Mutations in a nanobody modeled against a bacterial response regulator

The target was a bacterial response regulator receiver domain-containing protein.

Target sequence: MSLYRTILLVDDDKEDQEIFRDAIEEVDTSVHCLCANNGEEALVLLSNDITAQPDLLFIDLNMPRLNGKQVLQEIKKQPHLDGIPVIMYSTFFGEADIAEITAAGAVHHMIKPTKFADLCESLERILATRW

Starting nanobody, numbered sequentially: EVQLQASGGGLVQPGGSLRLSCAASGITVGNVPMSWYRQAPGKQREVVATILSDGSLLYQDSVEGRFTISRDMAKNTVYLQMNSLKPEDTAVYFCNALELTGGIRSYWGQGTQVTVSS

Computed backbone of the complex, before any changes:
Amino acid sequence: MSLYRTILLVDDDKEDQEIFRDAIEEVDTSVHCLCANNGEEALVLLSNDITAQPDLLFIDLNMPRLNGKQVLQEIKKQPHLDGIPVIMYSTFFGEADIAEITAAGAVHHMIKPTKFADLCESLERILATRW
Amino acid sequence: EVQLQASGGGLVQPGGSLRLSCAASGITVGNVPMSWYRQAPGKQREVVATILSDGSLLYQDSVEGRFTISRDMAKNTVYLQMNSLKPEDTAVYFCNALELTGGIRSYWGQGTQVTVSS
Repeated sequence: MSLYRTILLVDDDKEDQEIFRDAIEEVDTSVHCLCANNGEEALVLLSNDITAQPDLLFIDLNMPRLNGKQVLQEIKKQPHLDGIPVIMYSTFFGEADIAEITAAGAVHHMIKPTKFADLCESLERILATRW
Repeated sequence: EVQLQASGGGLVQPGGSLRLSCAASGITVGNVPMSWYRQAPGKQREVVATILSDGSLLYQDSVEGRFTISRDMAKNTVYLQMNSLKPEDTAVYFCNALELTGGIRSYWGQGTQVTVSS
């Protein structure tokens, strides 16, 4: 059912990471979900071969030090990474944020659902979409 | 200008130990992720160990438990303690710094040869 094997979520909130990981497991147990606590960890993981290369990325827009837009921009500058679809995932998107992340190459943006069932439904649809 | 100076390589017998050092200038060791990479003859360069700016450690599976990455921020230096060395650890080892401010920029030191031979 899912088109993706390995997902990376970049989010500094441990509770959001746990909820997301639980939702992925609920939707498709065959999908491997990795979490990075910040942009630095994400870029290191994506720049080396320590872990399986993700084939879909979810990046929280608002993170300290290196925010989600900066992470997106840096990923899209790398020839070996620019083909990985990036979905921006945040509690809020401003009008300028949407324009900027779209111009930077994000394939989609979604607001973090407040209910677990809504998150699972959204992820099921996203994992079945060829981005 | 960023410079990384790797040293400490040499010839050792299997089971031996070596400690590599990477002295940095132009960049602060505690402010960026620092990694050790290695490249064996005819192979692609691969990451061995990484220390993130917050001190978190990442290791390649084949070296975990045998190698330890560490840093001394007062000396602006990163270390790789290599214990229980095996012939498959033979490679040129490189120090790397990943600058994240103002875009991603990778800085590489010159390599130091590690040879594990019986």

All structures and all gains, losses and neutral effects described here were computed rather than measured.

The first variant carried L98M in CDR3, where Leu98 grazed target Val44. The modeled complex suggested much tighter binding than for the starting design, and this variant became the baseline. Met98 packed against target Val44 and Ser47, probably because its longer, flexible chain reached further along the helix. Framework Val47 gained packing and a backbone hydrogen bond with target Asp49, while binder Thr50 loosened from target Val44.

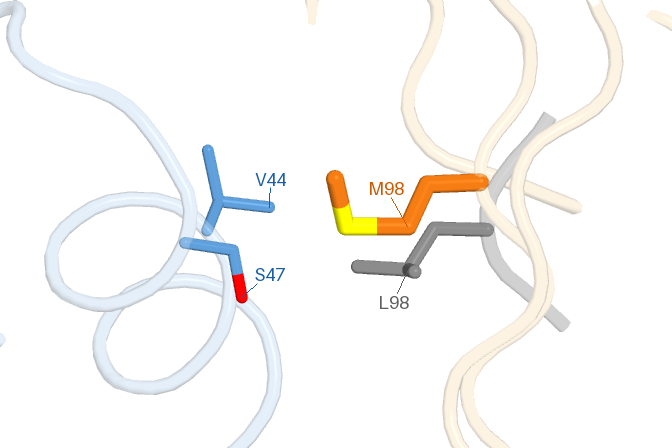
L98M beside target Val44 and Ser47, with the old side chain gray, the new one orange and target residues blue. Only one of the repeated predictions is pictured each time, with dashes for its possible hydrogen bonds; the description keeps to bonds found in a majority of the models.

Next came P33E in CDR1 with S53D and D54G in CDR2. Pro33 had rested on target Glu40 and Val44, Ser53 had hydrogen-bonded to Glu40, and Asp54 had brushed target Asn38. Following these mutations, the binder was predicted to bind far less tightly. No reliable pose emerged, plausibly because two new carboxylates faced target Glu40.

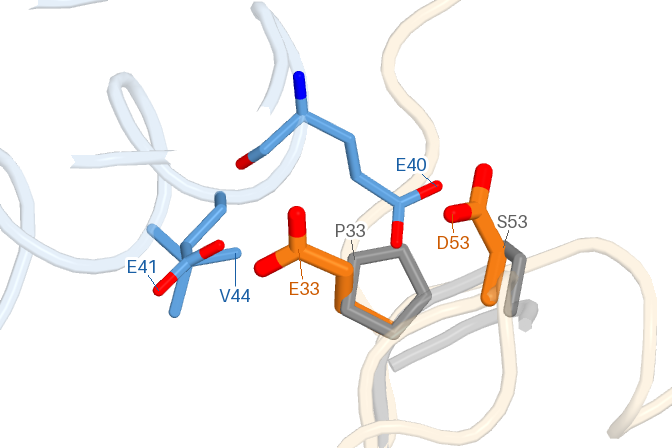
P33E and S53D on the baseline pose, near target Glu40, Glu41 and Val44.

L100N was evaluated alone, replacing a CDR3 leucine that lay against target Glu40 and Leu43. The result was a much looser predicted binder, with no dependable placement. Asparagine is similar in size but polar, so this site appeared to need a hydrophobic side chain.

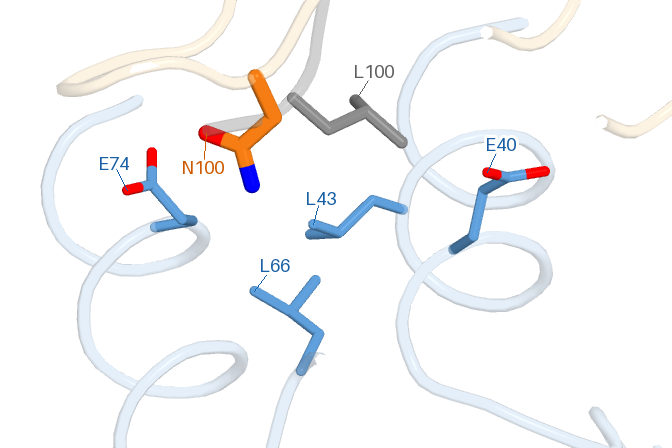
L100N on the baseline pose, near target Glu40, Leu43, Leu66 and Glu74.

Another variant combined L52H, M98S and G102R. Leu52 in CDR2 had packed against target Glu41 and Val44, Met98 against Val44 and Ser47, and Gly102 in CDR3 had skimmed target Glu74. Modeling suggested greatly weakened binding and left the pose uncertain. Losing two hydrophobic contacts around target Val44 was a likely cause.

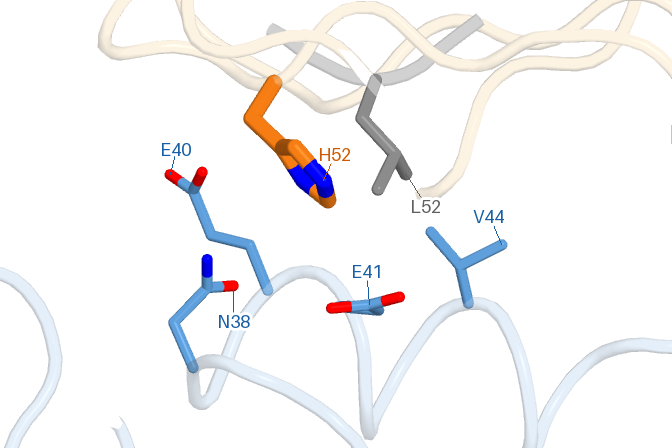
L52H near target Asn38, Glu40, Glu41 and Val44.

I104L altered a CDR3 residue that leaned on target Gln78. With this mutation, the binder was expected to bind about as tightly as the baseline, which was retained. Leu104 added target Leu43 to that contact, but Met98 lost its packing on target Val44, and the effects may have canceled.

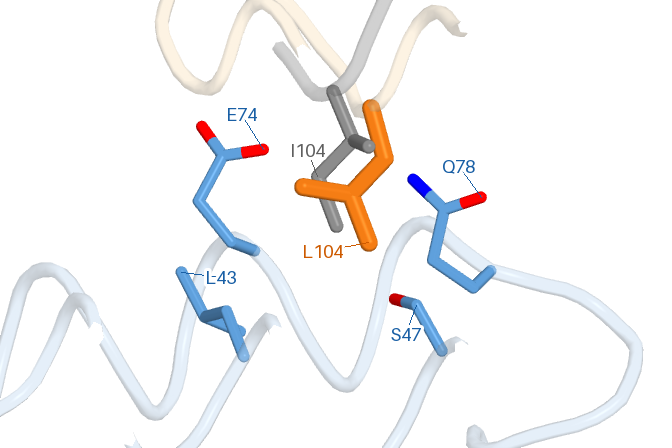
I104L near target Leu43, Ser47, Glu74 and Gln78.

T50W, L52S and L58M were tested together in CDR2. Leu52 had covered target Glu41 and Val44, whereas Thr50 lightly touched Val44 and Asn48, and Leu58 grazed Glu41, Val44, Leu45 and Ile50. The variant was a far looser predicted binder and could not be placed reliably. Tryptophan may have crowded the interface, or serine may have left target Val44 poorly covered.

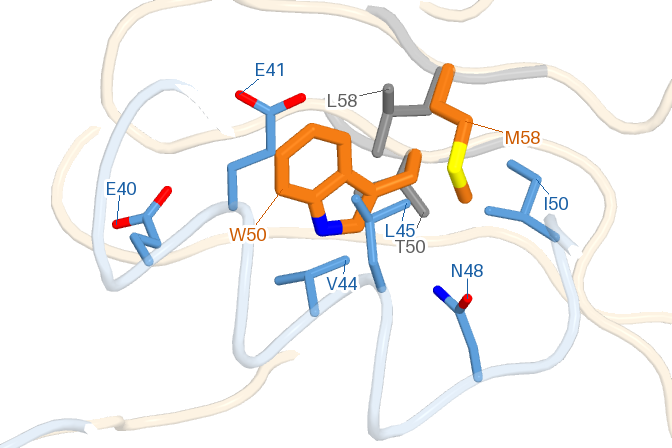
L58M and T50W on the baseline pose, near target Glu41, Val44, Leu45, Asn48 and Ile50.

P33A, L100D and G103H changed the proline on target Glu40 and Val44, the leucine on Glu40 and Leu43, and a CDR3 glycine whose backbone hydrogen-bonded to target Glu74. The model suggested much looser binding, without a settled pose. Asp100 was a reasonable suspect, since it replaced a hydrophobic contact with negative charge beside target Glu40.

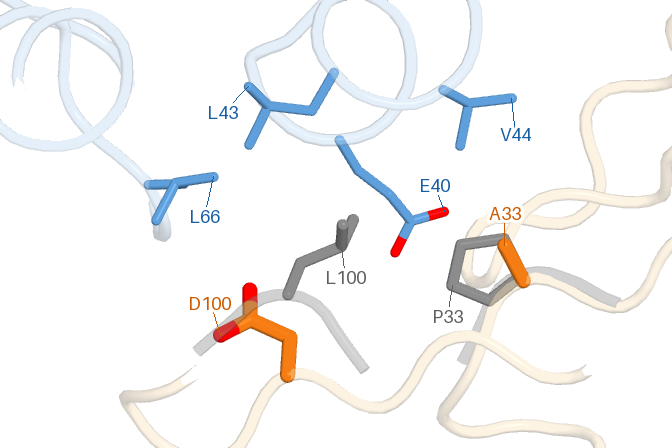
L100D and P33A on the baseline pose, near target Glu40, Leu43, Val44 and Leu66.

M98N, L100Y and I104H replaced CDR3 residues that contacted, respectively, target Val44 and Ser47, Glu40 and Leu43, and Gln78. Following these mutations, predicted binding fell steeply and no convincing pose remained. Each introduced a polar group, which probably suited the loop's packing poorly.

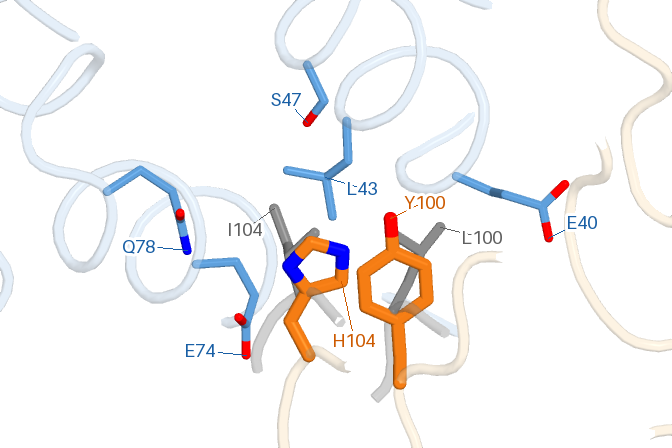
L100Y and I104H on the baseline pose, near target Glu40, Leu43, Ser47, Glu74 and Gln78.

S53E and L58Q were then evaluated with I104L. Ser53 had hydrogen-bonded to target Glu40, Leu58 had lightly touched the patch around target Val44, and Ile104 had met target Gln78. The result was a much looser predicted binder of uncertain pose. Because I104L alone was neutral, suspicion fell on CDR2, particularly on repulsion between Glu53 and target Glu40.

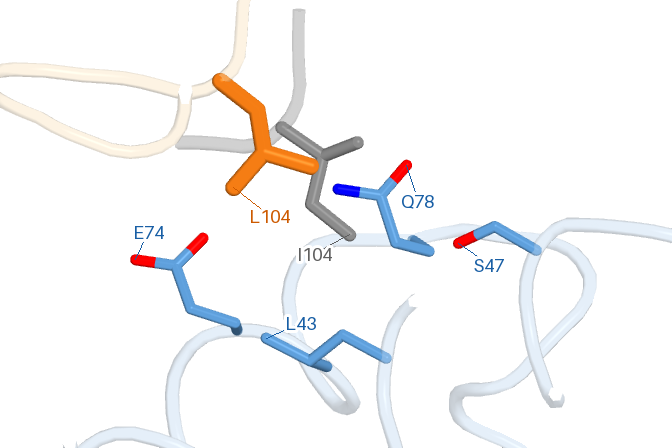
I104L on the baseline pose, near target Leu43, Ser47, Glu74 and Gln78.

S53H, L58M and G102N changed the serine bonded to target Glu40 and two residues in slight contact with the Val44 patch and Glu74, respectively. The modeled complex suggested far weaker binding. Yet His53 hydrogen-bonded to and packed against target Glu40 and Arg65, and Met58 packed against target Glu41, Val44 and Leu45. Binder Val47 lost its backbone hydrogen bond to target Asp49, but the contacts did not readily explain so large a decline.

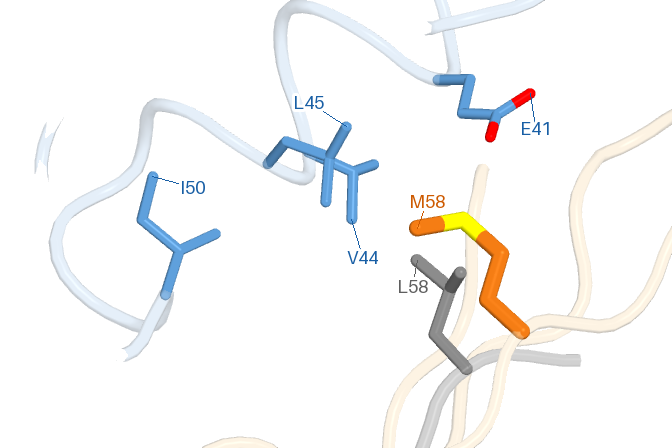
L58M near target Glu41, Val44, Leu45 and Ile50.

S53F, G102R and G103S replaced that same serine and both glycines beside target Glu74, of which Gly103 made a backbone hydrogen bond. With these mutations, the binder was expected to bind much less tightly, and its position was unresolved. Phenylalanine lacks serine's hydroxyl, and the loop may have needed glycine's flexibility.

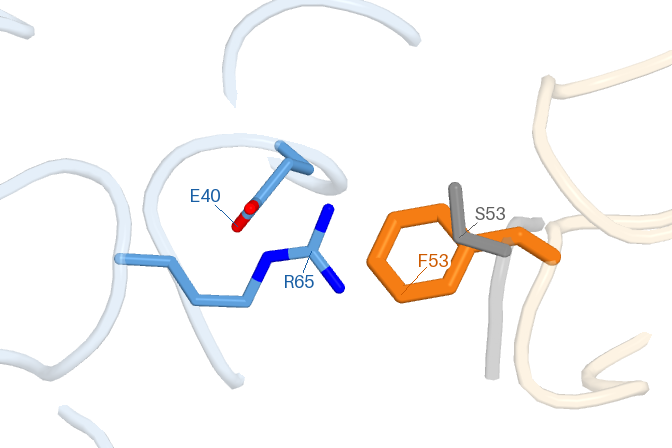
S53F near target Glu40 and Arg65.

D54E, Y59L and T101L involved more peripheral positions. In CDR2, Asp54 had grazed target Asn38 and Tyr59 target Ile50, while Thr101 in CDR3 had no steady contact. This variant was a tighter predicted binder and became the baseline. Glu54 and Leu59 remained marginal, but Leu101 packed against target Leu66, a plausible though not isolated source of the gain. Binder Leu52 also reached target Glu40, and the Gly102 backbone hydrogen-bonded to target Glu74.

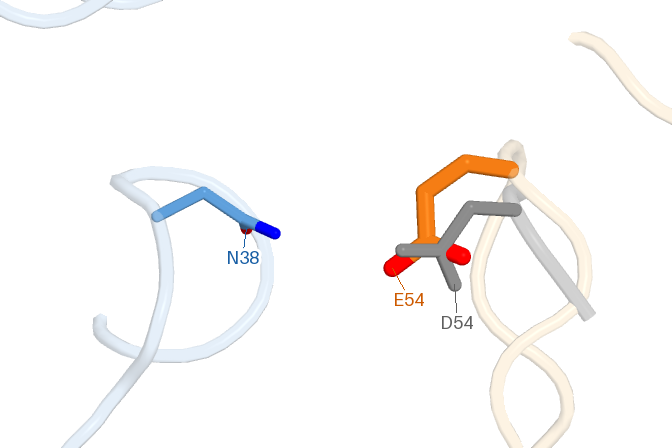
D54E near target Asn38.

P33T, L100F and L101A followed, replacing residues that packed on target Glu40 and Val44, Glu40 and Leu43, and Leu66, respectively. The model suggested greatly loosened binding. Thr33 hydrogen-bonded to target Glu40 and Phe100 additionally reached target Leu66, but Ala101 made no steady contact. Binder residues 33, 52 and 98 all stopped packing on target Val44, and Gly102 lost its bond to target Glu74. These losses apparently outweighed the gains, which included contacts between framework Tyr37 and target Asn48.

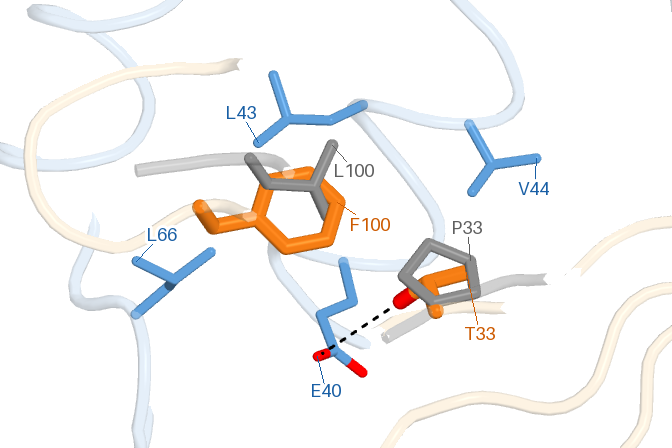
L100F and P33T near target Glu40, Leu43, Val44 and Leu66.

L52I, S53Y and G103L altered the leucine on target Glu40, Glu41 and Val44 and the residues hydrogen-bonded to Glu40 and Glu74. Following these mutations, predicted binding was far weaker, with no trustworthy pose. Added bulk at binder positions 53 and 103 may have obstructed those bonds.

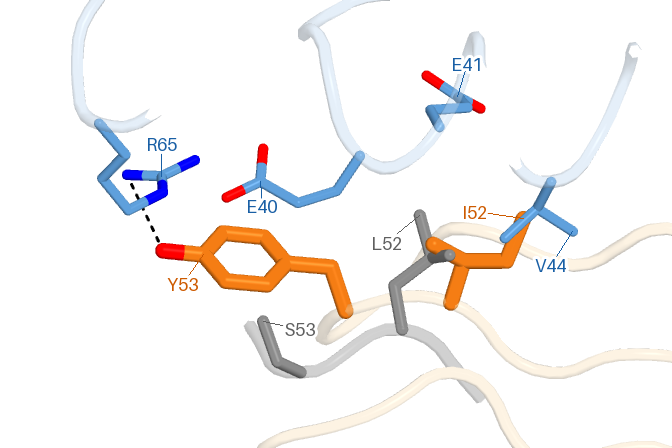
L52I and S53Y near target Glu40, Glu41, Val44 and Arg65.

L52H and S53D were evaluated with the reversion L59Y. Leu52 and Ser53 had both engaged target Glu40, with Leu52 also covering Glu41 and Val44, while Leu59 brushed target Ile50. The result was a much looser predicted binder without a reliable pose. Since Tyr59 had been tolerated earlier, lost hydrophobic packing and charge repulsion were likelier causes.

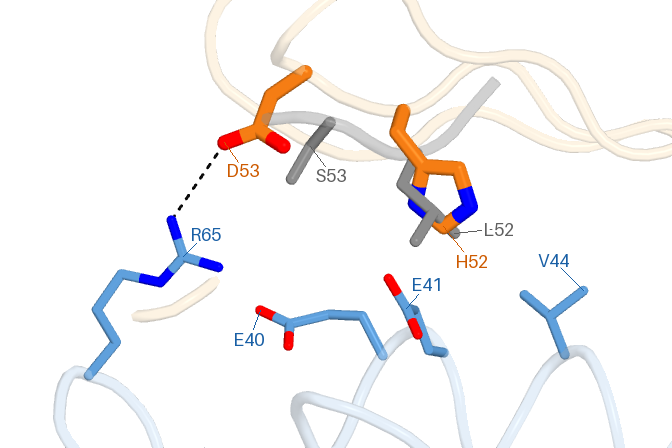
L52H and S53D near target Glu40, Glu41, Val44 and Arg65.

S53T, I104L and R105P were combined in a further variant. Ser53 had hydrogen-bonded to target Glu40, Ile104 now lay against target Leu43 and Gln78, and Arg105 in CDR3 had no steady contact. The modeled complex suggested tighter binding, and the mutations were kept. Thr53 preserved the bonds to target Glu40, packed against it and added a hydrogen bond to target Arg65. Leu104 and Leu101 both reached target Glu74, and the Gly103 backbone bonded to target Gln78, although Leu100 left target Leu43 and Glu54 approached the like-charged target Glu40. Pro105 made no steady contact but may have stiffened the loop. No single mutation could be credited.

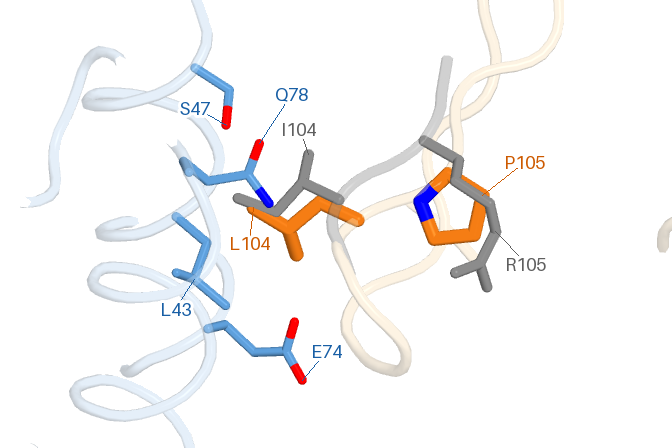
I104L and R105P near target Leu43, Ser47, Glu74 and Gln78.

This variant was the best overall, with a confidently modeled interface and far tighter predicted binding than the start. It carried S53T, D54E, Y59L, L98M, T101L, I104L and R105P.

Final sequence: EVQLQASGGGLVQPGGSLRLSCAASGITVGNVPMSWYRQAPGKQREVVATILTEGSLLLQDSVEGRFTISRDMAKNTVYLQMNSLKPEDTAVYFCNAMELLGGLPSYWGQGTQVTVSS

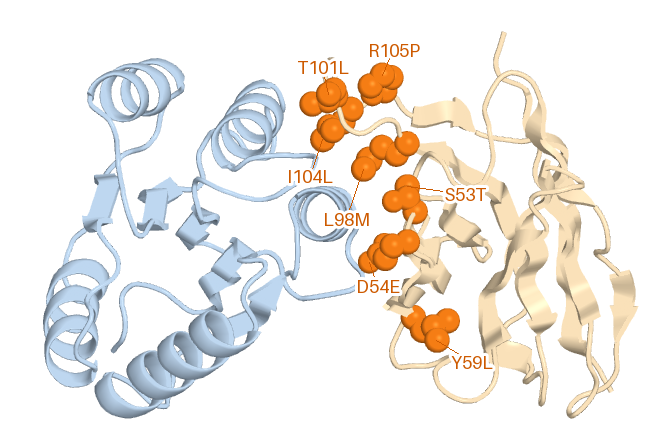
The final complex, with the target pale blue, the binder pale orange and side chains differing from the start as orange spheres.

Overall, the predictions favored nonpolar cover of the target helix bearing Glu40 and Val44, supplied by binder Pro33, Thr50, Leu52, Met98 and Leu100. They favored leucines at binder positions 100, 101 and 104 against target Leu66, Leu43, Glu74 and Gln78, and a small hydroxyl side chain at 53 for bonding to target Glu40. Binder Gly102, Gly103 and Val47 provided backbone hydrogen bonds to target Glu74, Gln78 and Asp49. The predictions disfavored acidic residues at binder positions 33, 53 and 100, polar replacements at 52, 98 and 100, rings at 53, and replacement of either glycine. Of these cautions, only that against a polar residue at 100 rested on a single mutation, and the rest were inferred from combinations.